# Fitting a nanobody to a mixed surface on L-rhamnose mutarotase

A tryptophan and a methionine invite hydrophobic packing, but at this site on L-rhamnose mutarotase from Treponema maltophilum they sit among aspartates, glutamates and lysines. A binder has to cover the greasy atoms while finding partners for any charged groups it takes away from water.

The target sequence: MEKAFKMKLKPGCKAEYKKRHDAIWPELKKAISESGVYDYSIYLDEETLTLFAVQKVKPGSNPDKQKDMEIVRKWWDMMADIMDVNPDNSPVCTDLPCMFHMD

The starting binder, a 120-residue nanobody: QVQLQESGGGLVQPGGSLRLSCAASGLTGDIYLMSWYRQAPGKERELVATTNVLSDRTQYADSVKGRFTISRDNAKNTVSLQMNSLKPEDTAVYYCNLIVPEGGGAKYYWGQGTQVTVSS

Modelled complex:
Amino acid sequence: MEKAFKMKLKPGCKAEYKKRHDAIWPELKKAISESGVYDYSIYLDEETLTLFAVQKVKPGSNPDKQKDMEIVRKWWDMMADIMDVNPDNSPVCTDLPCMFHMD
Amino acid sequence: QVQLQESGGGLVQPGGSLRLSCAASGLTGDIYLMSWYRQAPGKERELVATTNVLSDRTQYADSVKGRFTISRDNAKNTVSLQMNSLKPEDTAVYYCNLIVPEGGGAKYYWGQGTQVTVSS
């Protein structure tokens, strides 16, 4: 099942955002994969600073359980300075409906 | 072992100022984040201020913006919190917190806390 959502990057933070993700913690990568997420890409629209995430989720998985993982919360705390976040430092996310799919 | 030493708490009148300090020792590597939290009796621990070592950006809780200033000294692995225009609602135990790279992830370290009391 394919899922897409958008987030917002703060001005001037493109290079830092990419640098942190290029050095993603191995434990975080493992936690995301074990939650059922794969084929996960994040794209940036530089004009609006909108981050577009596209990922696949294995059937029967519940990726929302990531919010309960301590490693995910540490990552959110570390990333909160360069993106728009909720009061608990989770990223502000807006789900995007699928408008077209072709195999 | 990583240890955090907090200092600078005390009793102050409303409108007064205090400067908290937290020194880290035993670090074997870099730091991601240095933060101050506080906990008033009967309340949950809340974030007060954070400085991100990777970006030098700072964040503040809305209730302290314009009154509190977080700063750090990289050479001494020290983070400080200048607290001005103190109010009775700032009364709490203040905790220093670090996020440090460890293993394939990161670890929180907490200080023991220092009491700040603002008498009304």

All structures and outcomes here are computed, and none has been confirmed by experiment. Residues are numbered sequentially along each chain, with no antibody numbering scheme.

All three of the nanobody's binding loops take part at the start. CDR1 rests on the target's Trp25, Asp77 and Met78, CDR2 gathers around its Asp81, and CDR3 reaches its Glu27, Lys74 and Asp77. Each variant is made from and compared with the reference, meaning the best design so far, which is initially the starting binder.

## Two tyrosines and an arginine

The binder carrying Tyr32Trp and Arg57Met is predicted to bind far more weakly than the reference. In CDR1, Tyr32 hydrogen-bonds to the target's Trp25 and lies against both Trp25 and Met78. In CDR2, Arg57 hydrogen-bonds to the target's Pro11 backbone and leans on its Asp81. Both polar groups disappear, and the variant has no reliable modelled position on the target. Either substitution could be responsible.

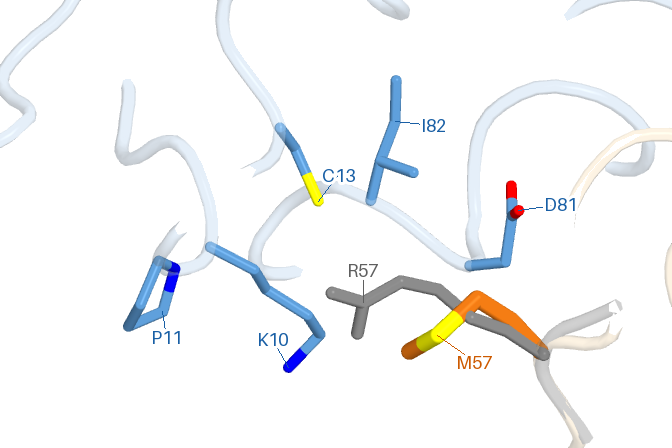
Arg57Met laid onto the reference pose near target Pro11 and Asp81, with the old side chain gray, the new one orange and target residues blue. In every panel, a dashed line is a polar contact in that particular model; the text follows the consensus of the predictions, so the two can differ.

Scoring places Gly105Tyr with Tyr108Phe, both in CDR3, far below the reference. Gly105 only grazes the target's Trp25, Glu27 and Ile71, while Tyr108 lies along its Glu70 and Lys74 and hydrogen-bonds to its Asp77. No trustworthy complex emerges. A ring may not fit where glycine sits, and phenylalanine lacks the hydroxyl that partners the aspartate.

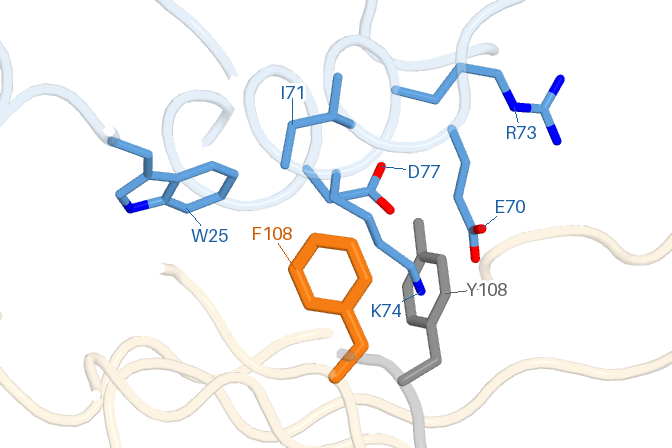
Tyr108Phe beside target Glu70, Lys74 and Asp77.

For Arg57Ser with Tyr108Pro, the predicted change in binding is a large decrease. Serine is probably too short to reach the target's Pro11, and proline gives up the tyrosine's ring and hydroxyl while constraining the backbone. These remain inferences, since the binder's placement is uncertain.

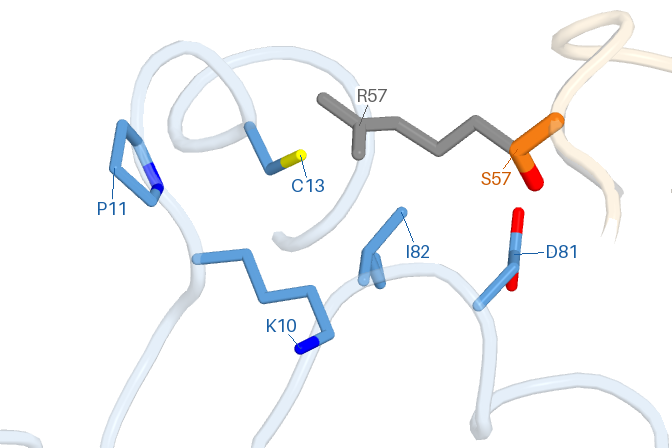
Arg57Ser on the reference pose, near target Pro11, Asp81 and Ile82.

With Arg57Asn alone, the binder is expected to bind more weakly than the reference. Asparagine stays against the target's Asp81 and adds a hydrogen bond to it, but loses the one to the Pro11 backbone. The new bond apparently does not make up for arginine's reach, or for its positive charge beside an acid.

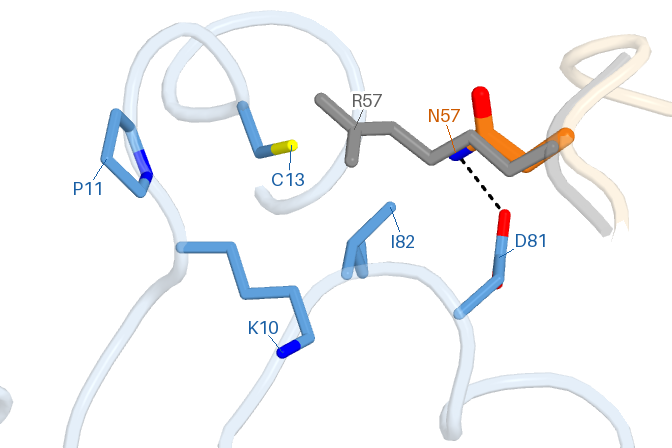
Arg57Asn with target Pro11 and Asp81.

Tyr32His with Tyr108Phe ranks far below the reference in the prediction. The model cannot settle on a bound arrangement. Histidine offers the target's Trp25 and Met78 a smaller, more polar ring, and phenylalanine cannot hydrogen-bond to its Asp77, so two attachment points may weaken together.

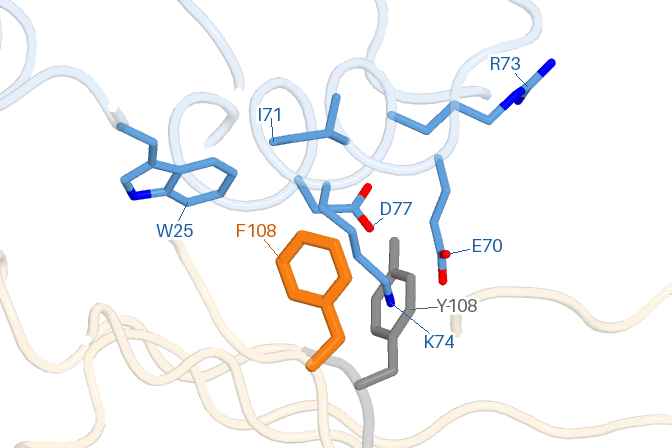
Tyr108Phe among target Glu70, Arg73, Lys74 and Asp77.

## The space around target Asp81 and Trp25

Ser55Trp with Gly105Lys brings a large drop in computed binding. Ser55, in CDR2, hydrogen-bonds to the target's Asp81 through a compact hydroxyl. Both substitutions put large side chains where small ones sit, so crowding could explain why no dependable complex is found.

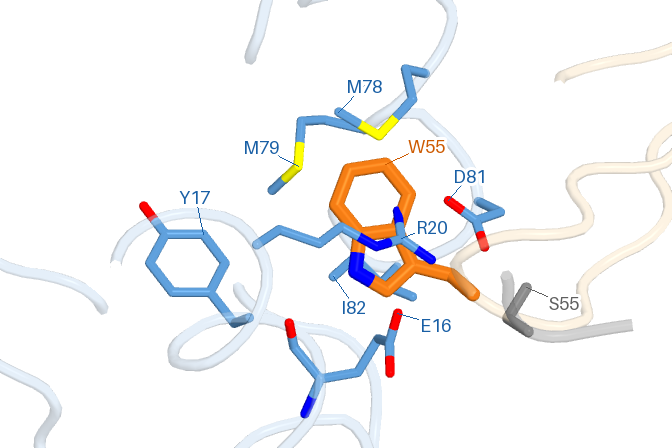
Ser55Trp on the reference pose, near target Arg20, Met78 and Asp81.

Tyr32Arg on its own is predicted to bind far more weakly than the reference. This single change is enough to leave the binder without a convincing position. A flexible, charged chain is probably a poor replacement for a flat ring against the target's Trp25 and Met78.

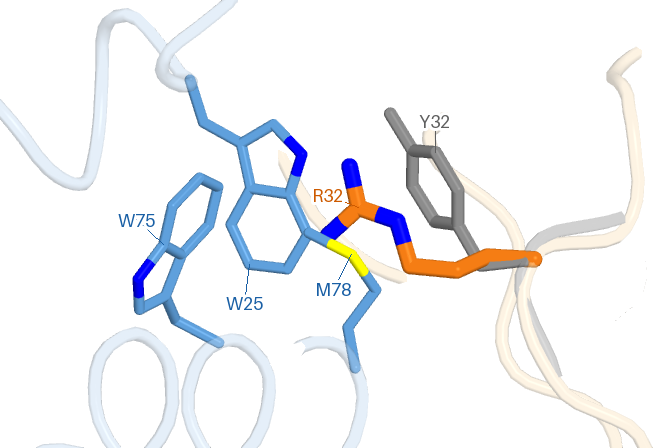
Tyr32Arg on the reference pose, with target Trp25, Trp75 and Met78.

The calculation puts Gly105Phe with Lys107Glu far below the reference. Lys107, in CDR3, only brushes the target's Lys74, and a negative charge should in principle suit that neighbour. No reliable complex is available to inspect, but bulk at binder position 105 is the likelier problem on chemical grounds.

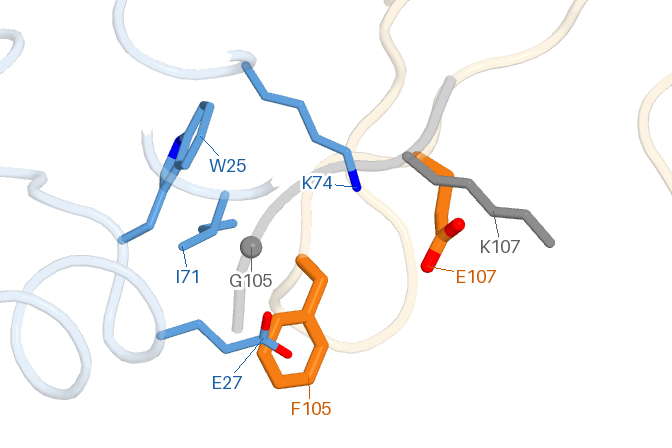
Gly105Phe and Lys107Glu on the reference pose, near target Trp25, Glu27, Ile71 and Lys74.

For Ser55Asn with Gly105Ala, predicted binding falls steeply. Even these modest enlargements leave the binder's placement unresolved. Asparagine may miss serine's hydrogen-bond geometry with the target's Asp81, or CDR3 may need a backbone shape that glycine adopts most easily.

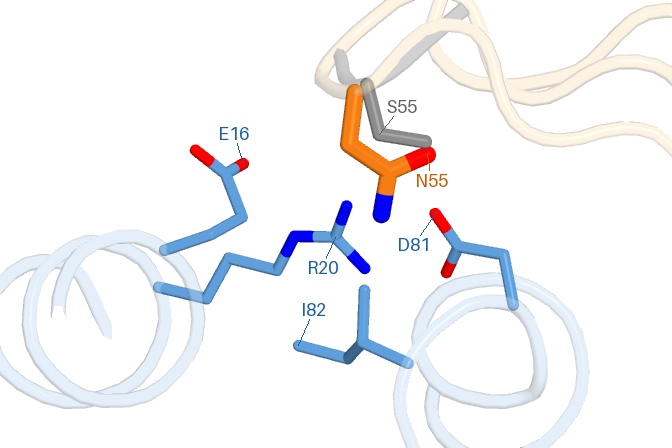
Ser55Asn on the reference pose, near target Arg20 and Asp81.

## CDR2 against target Arg20

The Leu54Ile binder is modelled as binding more weakly than the reference. Leu54 nestles against the target's Arg20 and Met78, whereas isoleucine only skims those two and Glu16. The side chains are isomers, which points to shape: branching closer to the backbone seems to loosen the fit.

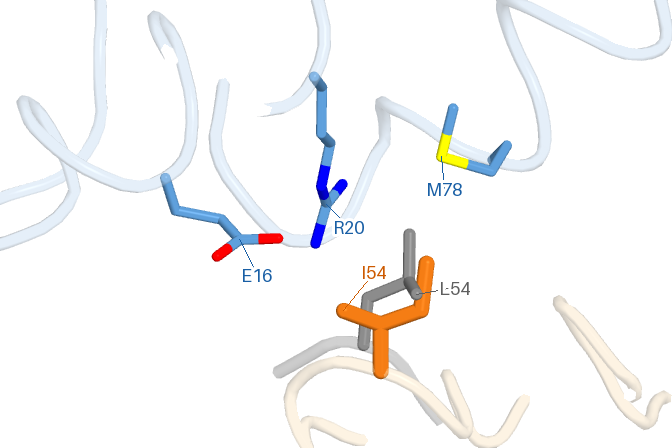
Leu54Ile with target Glu16, Arg20 and Met78.

Scoring places Leu54Phe below the reference. The ring loses leucine's packing and makes only glancing contact with the target's Glu16, while the binder's Tyr108 comes away from target Glu70. Extra hydrophobic surface appears to be of little use if it cannot settle where leucine does.

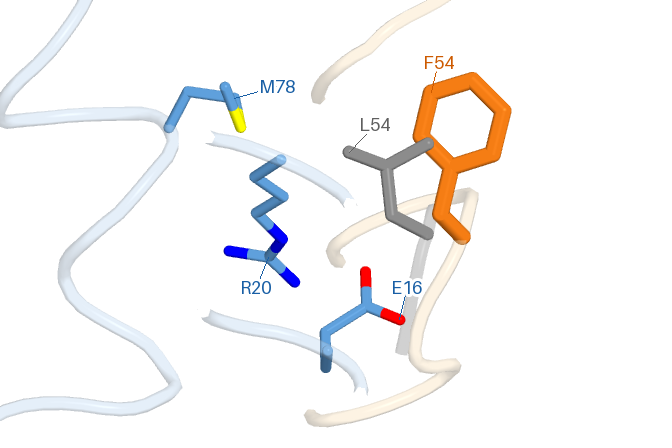
Leu54Phe with target Glu16, Arg20 and Met78.

## CDR3 and the target's helices

For Lys107Gln, predicted binding is essentially unchanged, and the starting design remains the reference. Glutamine, like lysine, scarcely reaches the target's Lys74, and the binder's Tyr108 again loses its contact with target Glu70. Simply removing a positive charge near another seems to achieve little.

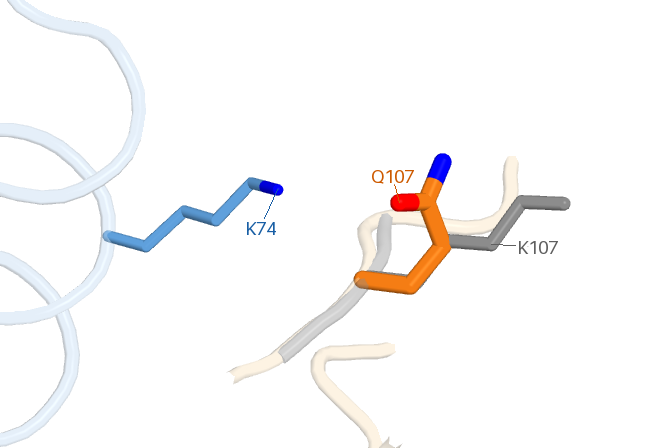
Lys107Gln beside target Lys74.

The binder with Gly104Leu and Lys107Glu is predicted to bind more strongly than the reference. Leu104 keeps the backbone-to-backbone hydrogen bond with the target's Glu27 and adds packing against its Pro26, a natural nonpolar partner. Glu107 forms a salt bridge with target Lys74, and the binder's Arg57 gains a hydrogen bond to the target's Asp81 backbone. The credit cannot be divided, and both substitutions are carried forward in the new reference. That Glu107 is accommodated here adds to the suspicion that Phe105 spoils the earlier pairing.

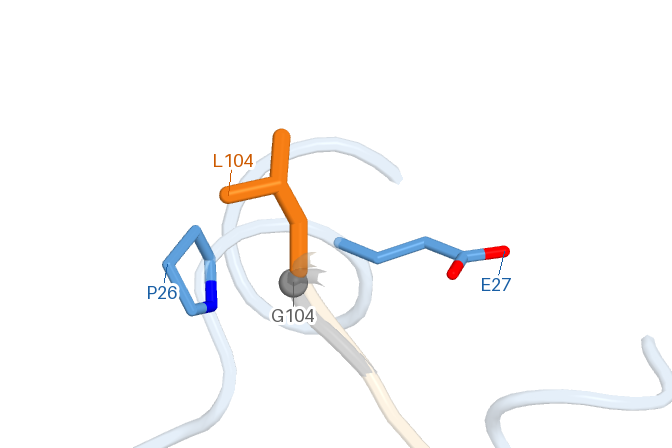
Gly104Leu beside target Pro26 and Glu27.

Leu54Phe with Ala106Leu is computed to fall far below this reference. Ala106 sits against the target's Trp25 while its backbone hydrogen-bonds to target Lys74, so a larger side chain might push CDR3 away. The variant has no credible bound arrangement, though Leu54Phe, already unfavorable alone, may share the blame.

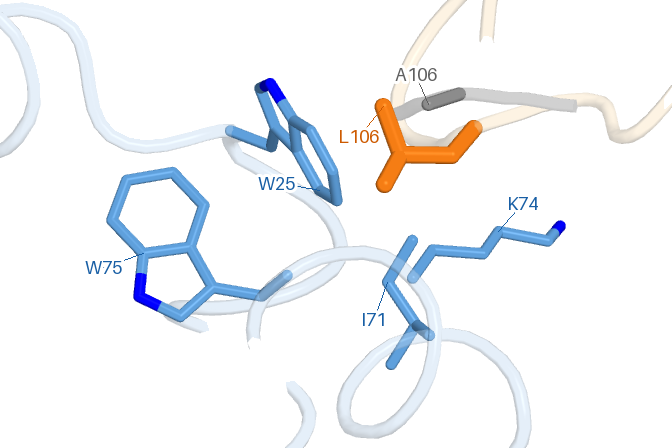
Ala106Leu on the reference pose, among target Trp25, Ile71, Lys74 and Trp75.

For Ile99Leu, the predicted change in binding is an increase. This CDR3 residue shifts its packing from the target's Asp77 to Lys74, whose long hydrocarbon stem plausibly suits a nonpolar side chain better. Elsewhere, the binder's Leu33 gains contact with target Met78, while its Arg57 loses the bond to the target's Asp81 backbone and its Gln59 leaves target Ala80. Leu99 is kept, joining Leu104 and Glu107 in the reference.

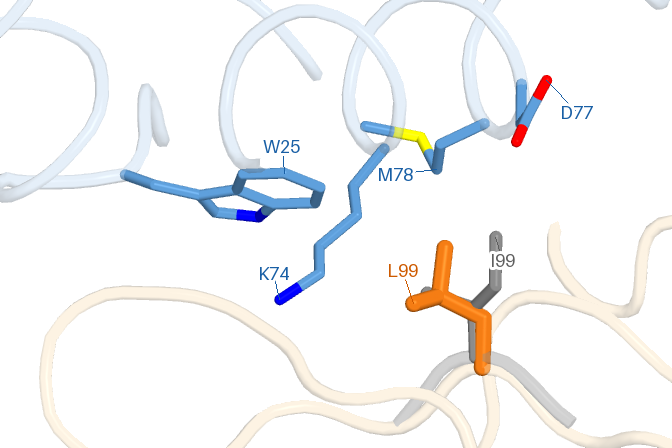
Ile99Leu with target Trp25, Lys74, Asp77 and Met78.

With Leu99Phe and Leu104Gly, the binder is expected to bind far more weakly than the reference. Glycine removes the side chain that covers the target's Pro26, and phenylalanine may be too bulky beside its Lys74. The model finds no secure placement, and the two effects cannot be separated.

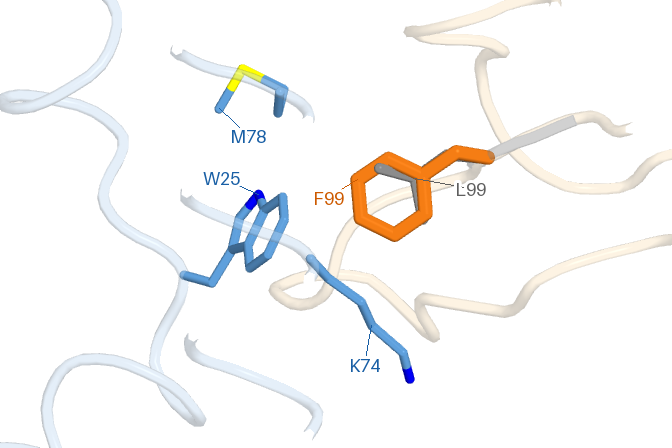
Leu99Phe on the reference pose, near target Trp25, Lys74 and Met78.

Scoring puts Tyr32Ala with Tyr108Phe below the reference. Ala32 still touches the target's Met78 but loses Trp25, which the binder's Pro101 now contacts. Phe108 stays on target Lys74 without the hydrogen bond to Asp77, and the binder's Arg57 regains its bond to the target's Asp81 backbone. On this reference, then, a modelled complex survives without either tyrosine, although their lost contacts probably account for the decline.

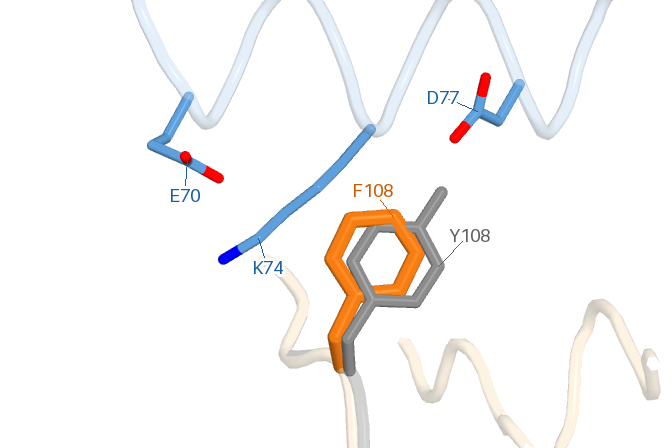
Tyr108Phe with target Glu70, Lys74 and Asp77.

Leu104Pro produces no appreciable change in predicted binding, so the reference keeps leucine. Proline lies against the target's Pro26 and Glu27 and preserves the backbone hydrogen bond to Glu27. Either nonpolar side chain seems able to serve here.

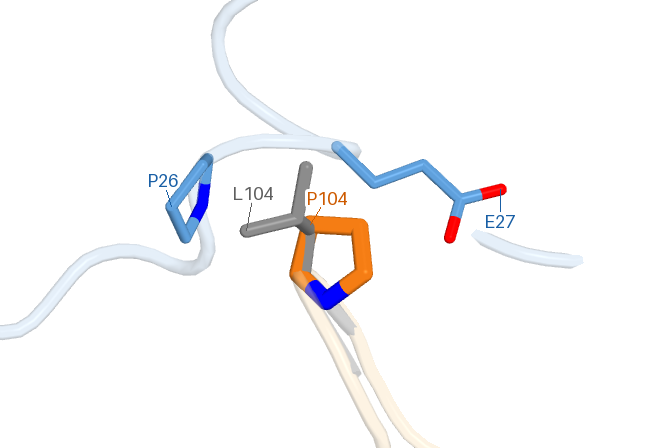
Leu104Pro beside target Pro26 and Glu27.

## The whole interface

The best design overall carries Ile99Leu, Gly104Leu and Lys107Glu. It is predicted to bind far better than the starting nanobody, and its interface is modelled with confidence.

Its sequence: QVQLQESGGGLVQPGGSLRLSCAASGLTGDIYLMSWYRQAPGKERELVATTNVLSDRTQYADSVKGRFTISRDNAKNTVSLQMNSLKPEDTAVYYCNLLVPEGLGAEYYWGQGTQVTVSS

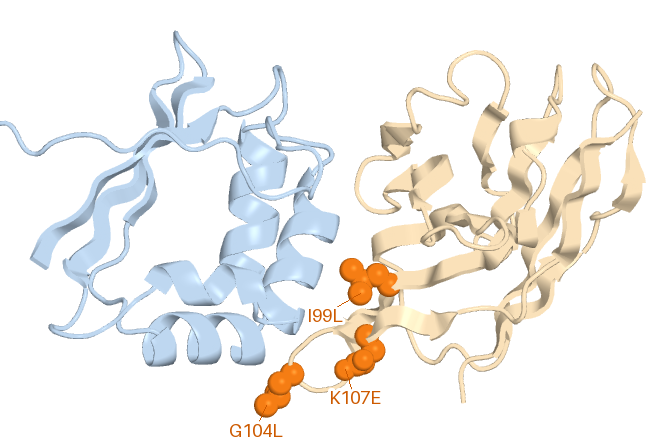
The final complex, with the target pale blue, the binder pale orange and the side chains that differ from the start as orange spheres.

Around the target's Trp25 and Met78, the predictions favor a tyrosine at binder position 32, which supplies both packing and a hydrogen bond, supported by Leu33 and a small Ala106. Around the target's Lys74, they favor leucine at 99 and tyrosine at 108 for packing, with glutamate at 107 to meet the charge and the Tyr108 hydroxyl to partner target Asp77. At binder position 104, leucine or proline covers the target's Pro26 while the backbone bonds to its Glu27, although the gain from Leu104 is never separated from that of Glu107.

In CDR2, the favored design gives the target's Asp81 compact hydrogen-bond donors, Asn52 and Ser55, and keeps leucine at 54 against target Arg20. Arginine is preferred at 57, perhaps for its charge and packing beside that aspartate, since its bond to target Pro11 is absent from the final model.

The predictions argue against arginine at binder position 32, isoleucine or phenylalanine at 54, and asparagine at 57. They also discourage replacing Gly105 or Tyr108 and enlarging Ser55, Leu99 or Ala106, though that evidence comes only from paired substitutions. Overall, they favor nonpolar side chains of closely matched shape, with polar partners for the target's Lys74, Asp77 and Asp81.